The target is a HicA-family addiction module toxin from Cyanophyceae.

Target sequence: MPKLPRISGSEAVKALGRMGFYLDRQTGSHAVLKKPLVNESEEPCGEVVCVVPLHRELKTGTLAGVLKQAQVNPEEFISNL

Starting antibody Fv, with heavy (HC) and light (LC) chains each numbered sequentially: VH: QVQLQESGPGLVKPSETLSLTCTVSGFSISRYFWHWVRQAPGKGLEWLGVILSNVFTKYNTPFTSRLTISVDTSKNQFSLKLSSVTAADTAVYYCARSKGMPAFHWGQGTLVTVSS VL: EIVLTQSPDFQSVTPKEKVTITCRASQSLLADLHWYQQKPDQSPKLLIKHDSTLASGIPSRFSGSGSGTDFTLTINSLEAEDAATYYCQQYSFFPYTFGQGTKLEIK

Computed backbone of the complex, before any changes:
């Protein structure tokens, strides 16, 4: 995993949105994002769900956990900031 | 450059079904979110719903009982069916593309008039 | 539903003047806000993406700013061709919504 920047929860939500996630809901201080998945045969294969804390600054360990939950390439995520 | 073209009847009778097709050029329809938006004469823009490859669909709340959005991957097209139309459904209908939360890329628009 | 309230609804403006259009959201937006220009009988055209980034081919006299609930589109030396209706759009929460529009006319 590349070295992750110290970013806000809001910035993480925006970057994930640029990668195909939509905001499902906000529960208190957390945003729940989802991305529908299709397999190589273009058939439904579920969805990815991740939860982003809406802090003014995310610790890099927290952001790493979000990216694992989101199943996104960390370098691709950084290019969407 | 993405090209989106709406097609369908310009006149629909009240109580019937409004049916439109958006033909997509230059991109595979499976890879993007596809939207329908309408604009009544002299009014603002109203988002109707979205589809991703028949996997994911969301409709604006007032339309959930009347609206169907579907994809035909073999023709690289997606469509809108709006049942039980009234004069209030008279509008220019736009199809649009997005990738997740990014901005829309719009079609040309087609006017549909609901009248006897 | 998130309501976007634009101000003003209408403005008659002189070329070369600075124009400011505001968009206020009924709750804080988590995703980017976009601005569109629409000329009569045309589809909307993207001006500003991601709150403040100019779309490809858009003149530098256009700029966007803001975050949370308050957003601004600025035209820093109006040209005659800028007479149009301008819309803000949110996609933080379904249903996606647009502002009611701001119509600019040239004096």
């Amino acid at each position: 995993m590349p070295k992750l920047p110290r970013i806000s929860g809001s910035e993480a939500v925006k970057a994930l949105g640029r990668m195909g996630f939509y905001l499902d809901r906000q529960t208190g201080s957390h945003a729940v994002l989802k991305k529908p998945l299709v397999n190589e045969s273009e058939e439904p294969c579920g969805e990815v769900v991740c939860v982003v804390p809406l802090h003014r600054e995310l610790k890099t360990g927290t952001l790493a956990g979000v990216l694992k939950q989101a199943q996104v390439n960390p370098e691709e995520f950084i290019s969407n900031l | 450059q993405v090209q989106l073209q709406e097609s369908g009847p310009g006149l629909v009778k009240p109580s019937e079904t409004l049916s439109l097709t958006c033909t997509v050029s230059g991109f595979s329809i499976s890879r993007y979110f596809w939207h329908w938006v309408r604009q009544a004469p002299g009014k603002g823009l109203e988002w109707l719903g979205v589809i991703l490859s028949n996997v994911f669909t969301k409709y604006n709340t007032p339309f959930t009982s009347r609206l169907t959005i579907s994809v035909d991957t073999s023709k690289n097209q997606f469509s809108l069916k709006l049942s039980s139309v009234t004069a209030a459904d008279t509008a220019v209908y736009y199809c649009a593309r997005s990738k997740g939360m990014p901005a829309f890329h719009w079609g040309q628009g087609t006017l549909v008039t609901v009248s006897s | 539903e998130i309501v976007l309230t634009q101000s003003p609804d209408f403005q008659s403006v002189t070329p070369k003047e600075k124009v400011t259009i505001t968009c206020r959201a009924s709750q804080s937006l988590l995703a980017d806000l976009h601005w569109y220009q629409q000329k009569p009988d045309q589809s909307p055209k993207l001006l500003i993406k991601h709150d403040s980034t100019l779309a490809s081919g858009i003149p530098s006299r256009f700029s966007g700013s803001g975050s949370g609930t308050d957003f601004t589109l600025t035209i820093n030396s109006l040209e005659a061709e800028d007479a149009a209706t301008y819309y803000c759009q949110q996609y933080s929460f379904f249903p996606y919504t647009f502002g009611q529009g701001t119509k600019l006319e040239i004096k």

Every structure and binding outcome here is a computed prediction, and none is measured.

Trial 1 changes G to R at HC position 100, in CDR-H3, where the glycine only brushes target G17, G20 and F21. Predicted affinity falls sharply, and the starting design remains the running best. The variant cannot be placed on the target with confidence, so its contacts are unknown. A long, charged side chain probably has no room this close to the target backbone.

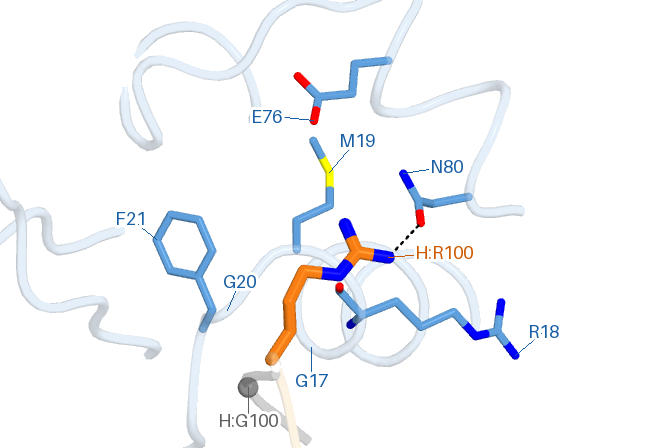
G to R at HC position 100 near target G17, G20 and F21, with the old side chain gray, the new one orange and target residues blue. Here and below, any dashes link polar atoms that lie close in one sampled model; only those that persist from model to model count as bonds in the text.

Trial 2 changes F to I at HC position 56, in CDR-H2, where the ring rests against target Y22 and P36. The variant ranks better and becomes the running best. The isoleucine lies against target E47 instead, and HC F33 picks up target Y22. Target E42 gains a hydrogen bond from HC S28 and a salt bridge from HC R31, while HC V55 leaves target V38 and LC D32 loses its salt bridge to target K14. Removing the bulky ring may let the HC loops settle more favorably.

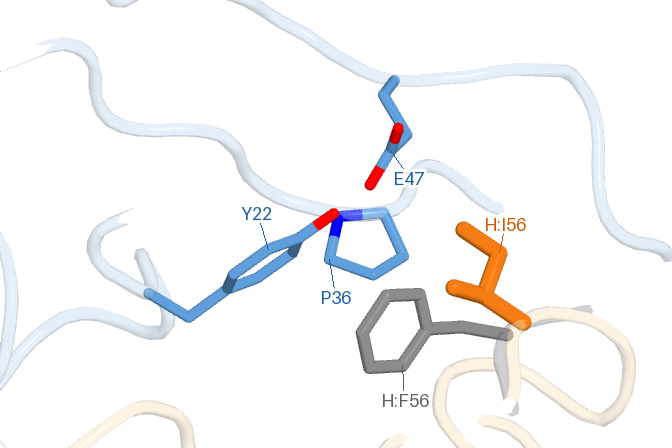
F to I at HC position 56, with target Y22, P36 and E47.

In trial 3, the mutation is P to D at HC position 102, a CDR-H3 proline that grazes target G17. It comes out ahead in the prediction and is carried forward. The aspartate makes only light contact with target G17 and R18, and HC K99 now meets target M19. A negative charge near target R18 may help, as may freeing the loop from proline's rigid backbone.

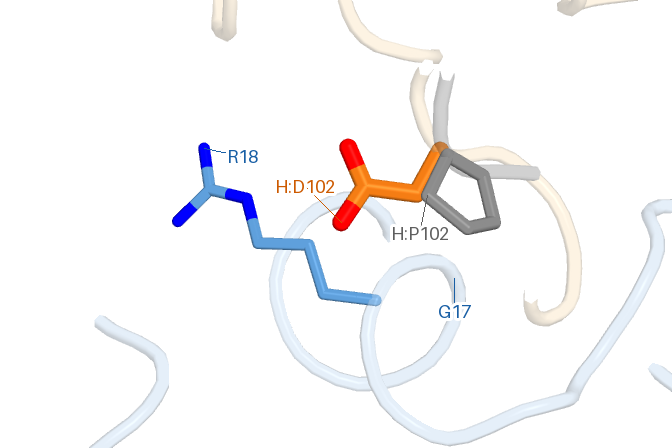
P to D at HC position 102, beside target G17 and R18.

Trial 4 changes Y to M at LC position 91, in CDR-L3, where the tyrosine has no consistent contact with the target. The variant outperforms the running best in silico and takes its place. The methionine has no lasting target contact either, so the contacts do not explain the gain. An indirect effect on how the binder's loops pack is possible.

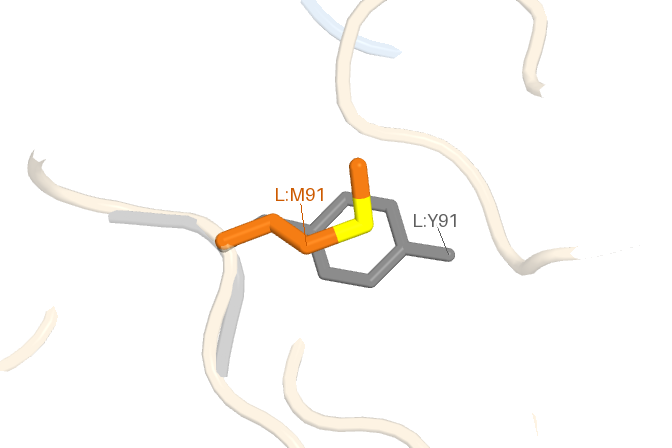
Y to M at LC position 91, with no target residue near enough to draw.

Trial 5 tests G to A at HC position 100, the glycine lying lightly against target G17, G20 and F21. This ranks worse, and glycine stays. The added methyl presses on target G20 and F21, but HC M101 loses its backbone hydrogen bond and packing with target F21, and HC D102 comes away from target R18. Taken with the arginine result, this suggests that even a small side chain disturbs the close fit of CDR-H3.

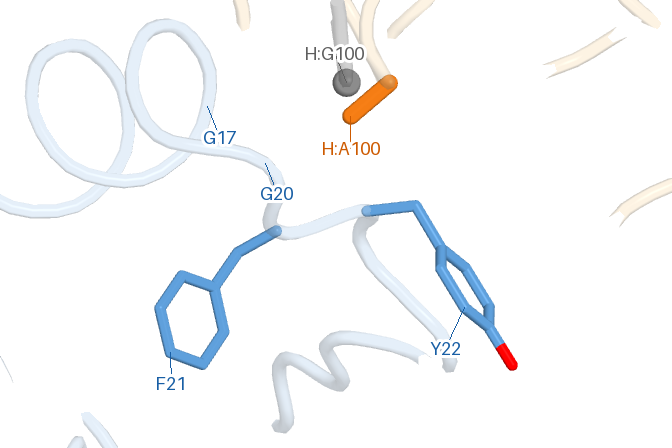
G to A at HC position 100, with target G17, G20, F21 and Y22.

Trial 6 changes F to Y at HC position 33, a CDR-H1 ring packed against target Y22 and P36. Predicted affinity is essentially unchanged, so phenylalanine is kept. The tyrosine retains both contacts and adds a hydrogen bond to the backbone of target G20. That bond may only repay the cost of taking the hydroxyl out of water.

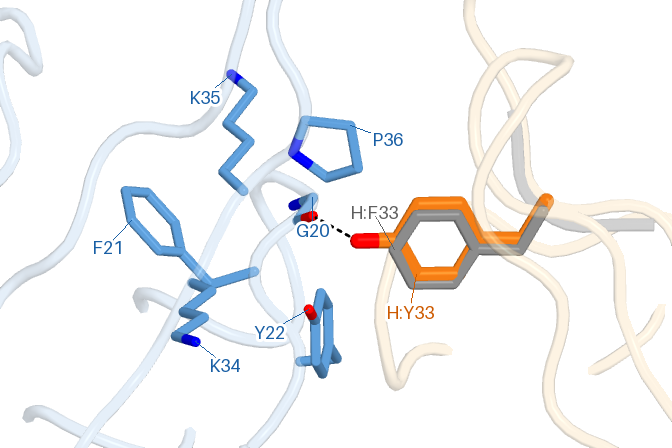
F to Y at HC position 33, near target G20, Y22 and P36.

Trial 7 makes the mutation S to E at HC position 30, in CDR-H1, where the serine skims target V38 and E42. The variant ranks about level with the running best and is not adopted. The glutamate lies against target E42, bringing two negative charges together. Added contact and repulsion may roughly cancel.

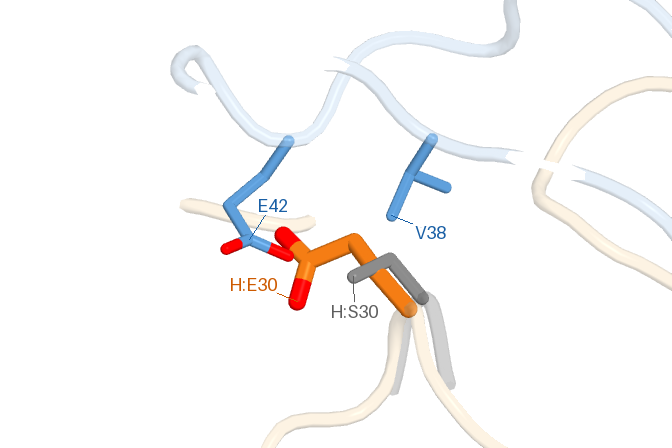
S to E at HC position 30, with target V38 and E42.

Trial 8 changes A to G at LC position 31, a CDR-L1 residue in marginal contact with target K14. Neither design comes out clearly ahead in the prediction, and alanine stays. The glycine touches target K14 just as faintly. Elsewhere, LC F93 gains contact with target R25, and HC M101 loses its backbone hydrogen bond to target F21. The methyl group appears to contribute little.

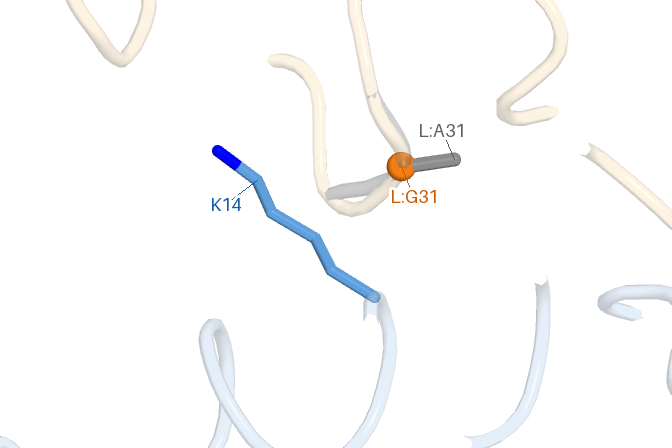
A to G at LC position 31, beside target K14.

In trial 9, the mutation is H to A at LC position 50, in CDR-L2, where the histidine leans on target R18. The two designs perform alike in silico, and the running best stands. The alanine scarcely reaches target R18, and HC R31 loses contact with target V38. The histidine's packing seems dispensable, perhaps because acidic binder residues also engage that arginine.

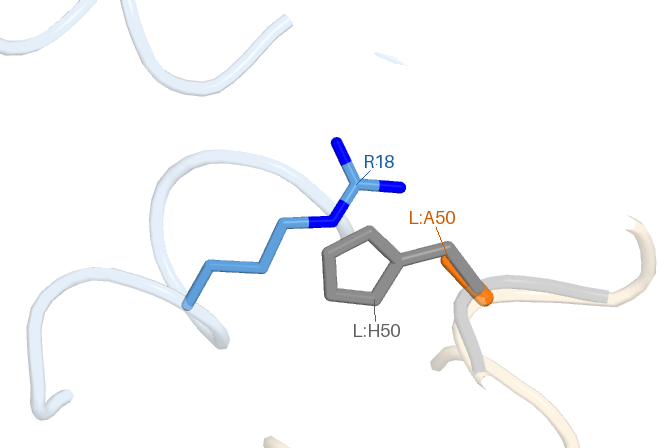
H to A at LC position 50, with target R18.

Trial 10 changes M to Y at HC position 101, in CDR-H3. The methionine packs against target G17, F21, Y22 and L23 and forms backbone-to-backbone hydrogen bonds with G17 and F21. The variant comes out far behind in the prediction and is dropped. The tyrosine spreads across target V13, K14, G17, Y22 and L23 and hydrogen bonds to the backbone of F21 and L23, but the original backbone pairing is gone. HC F33 trades target Y22 for G20, HC I56 reaches target P36, and HC K58 meets target Y22. HC S28 and R31 release target E42 and V38, respectively. The rigid ring probably cannot fit where flexible methionine does, and so shifts the surrounding interface.

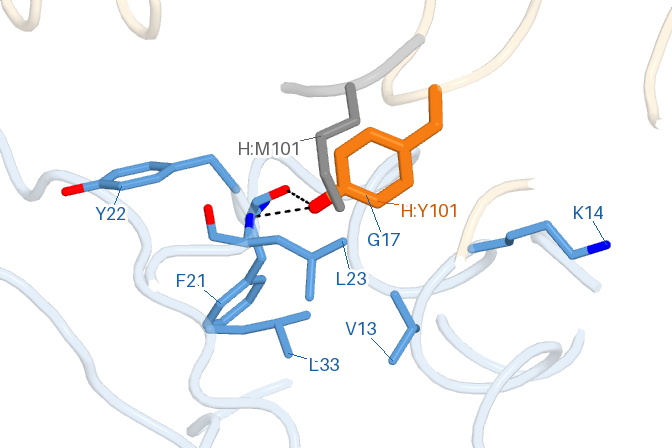
M to Y at HC position 101, among target V13, K14, G17, F21, Y22 and L23.

Trial 11 tests K to W at HC position 99, a CDR-H3 lysine resting on target M19. Predicted affinity holds about steady, and lysine is retained. The tryptophan covers target M19, G20 and K35 and hydrogen bonds to the backbone of target R18, while HC D102 loses its packing on that arginine. There seems to be room for bulk here, though no net reward for it.

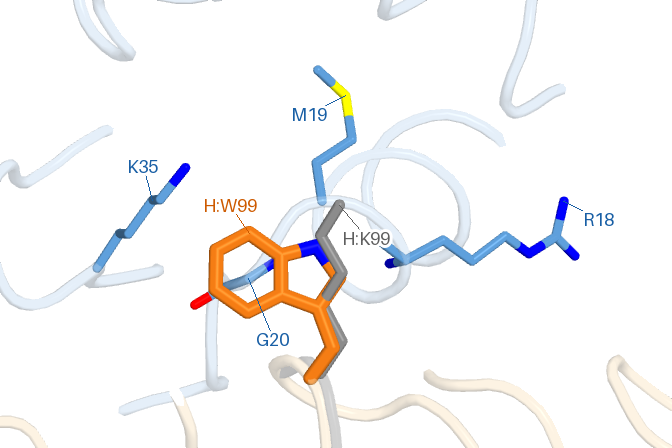
K to W at HC position 99, with target R18, M19, G20 and K35.

Trial 12 changes I to N at HC position 56, where the isoleucine sits against target E47. The ranking hardly moves, so isoleucine remains. The asparagine only grazes E47, while HC S30 gains a hydrogen bond to the backbone of target E42 and HC R31 packs against the same residue. Since polar and nonpolar replacements fare alike, the gain in trial 2 likely owes more to losing the ring than to any isoleucine contact.

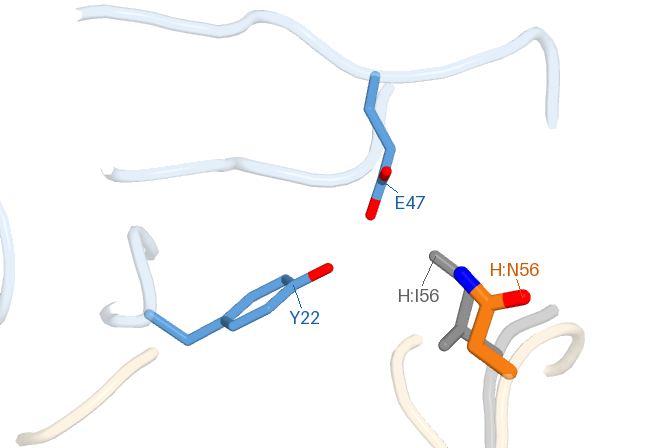
I to N at HC position 56, near target Y22 and E47.

Trial 13 makes the mutation K to R at HC position 99, again replacing the lysine that contacts target M19. It roughly matches the running best in silico and is not carried forward. The arginine keeps that contact, hydrogen bonds to the M19 backbone and forms a salt bridge with target E76, but it also approaches the positive charge of target K35. Repulsion and the cost of shedding water may offset the new bonds.

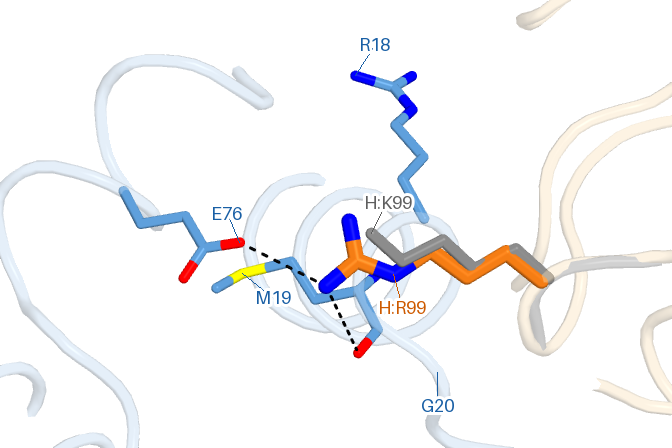
K to R at HC position 99, with target R18, M19, G20 and E76.

Trial 14 changes D to E at HC position 102, where the aspartate in the running best packs against target R18. The prediction puts the two about even, and aspartate stays. The glutamate keeps the R18 contact, although HC M101 loses its backbone hydrogen bond to target F21. Side-chain length appears to matter little, and both acids offer a negative charge and a freer backbone than proline.

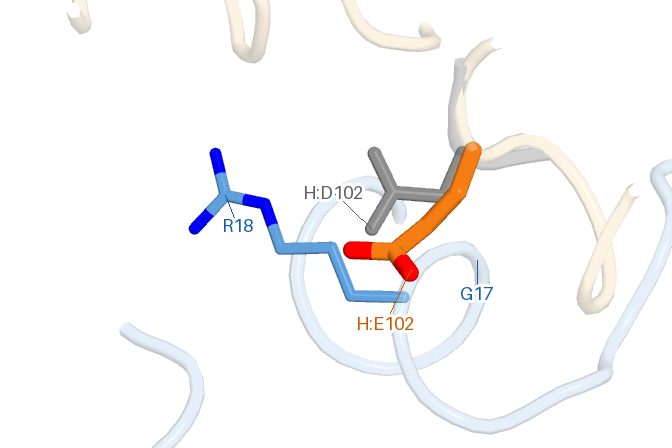
D to E at HC position 102, beside target G17 and R18.

Trial 15 changes N to T at HC position 54, in CDR-H2, where the asparagine lightly touches target E42 and P44. Predicted affinity stays much the same, leaving the running best in place. The threonine makes only a glancing contact with target P44, which suggests a peripheral position with little influence.

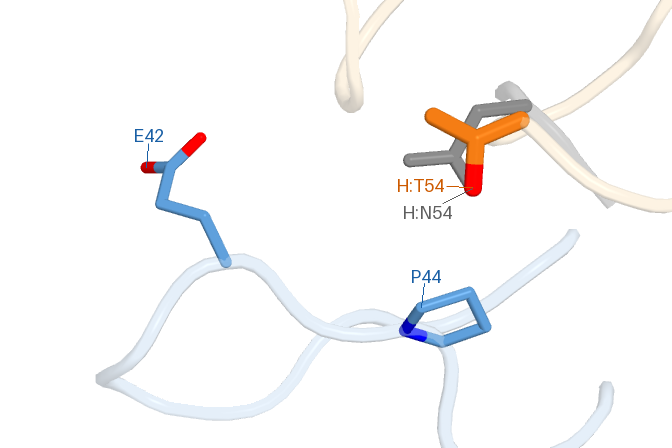
N to T at HC position 54, with target E42 and P44.

The overall best is the design from trial 4, which carries F to I at HC position 56, P to D at HC position 102 and Y to M at LC position 91. It ranks far better than the start, and its interface is predicted with confidence.

Final sequences: VH: QVQLQESGPGLVKPSETLSLTCTVSGFSISRYFWHWVRQAPGKGLEWLGVILSNVITKYNTPFTSRLTISVDTSKNQFSLKLSSVTAADTAVYYCARSKGMDAFHWGQGTLVTVSS VL: EIVLTQSPDFQSVTPKEKVTITCRASQSLLADLHWYQQKPDQSPKLLIKHDSTLASGIPSRFSGSGSGTDFTLTINSLEAEDAATYYCQQMSFFPYTFGQGTKLEIK

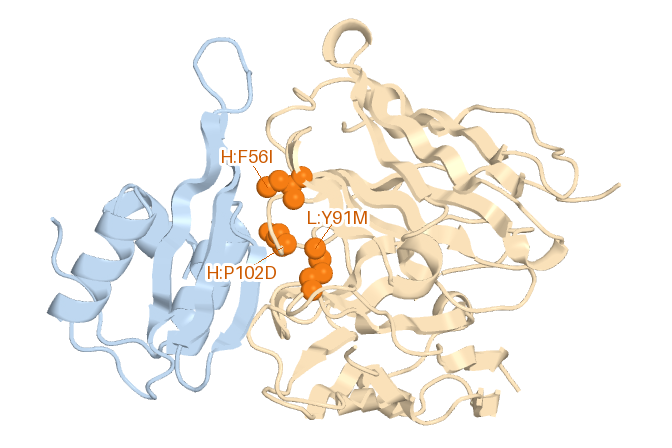
The whole final complex, with the target pale blue, the binder pale orange and side chains that differ from the start as orange spheres.

The predictions favor a binder whose CDR-H3 lies closely along the target from helical G17 to strand residues Y22 and L23. That means glycine at HC position 100 and flexible methionine at HC position 101, with its backbone bonded to target G17 and F21. At HC position 102, an acidic residue near target R18 is preferred to proline. Two other acids, left untested, complement the same basic helix: LC D32 pairs with target R18 and LC D51 with target K14. Around this center, aromatic and aliphatic residues (HC F33 and L52, and LC L30, F93 and F94) cover target Y22, L23 and P36, with tyrosine serving about as well at HC position 33.

The predictions also favor a smaller, nonaromatic residue at HC position 56 and methionine over tyrosine at LC position 91. Extra contacts at HC positions 30, 33 and 99 bring no clear predicted gain, and the changes tried at HC position 54 and LC positions 31 and 50 make little difference. The main things to avoid are a side chain at HC position 100 and a bulky ring at HC position 101, even when they add contacts with the target.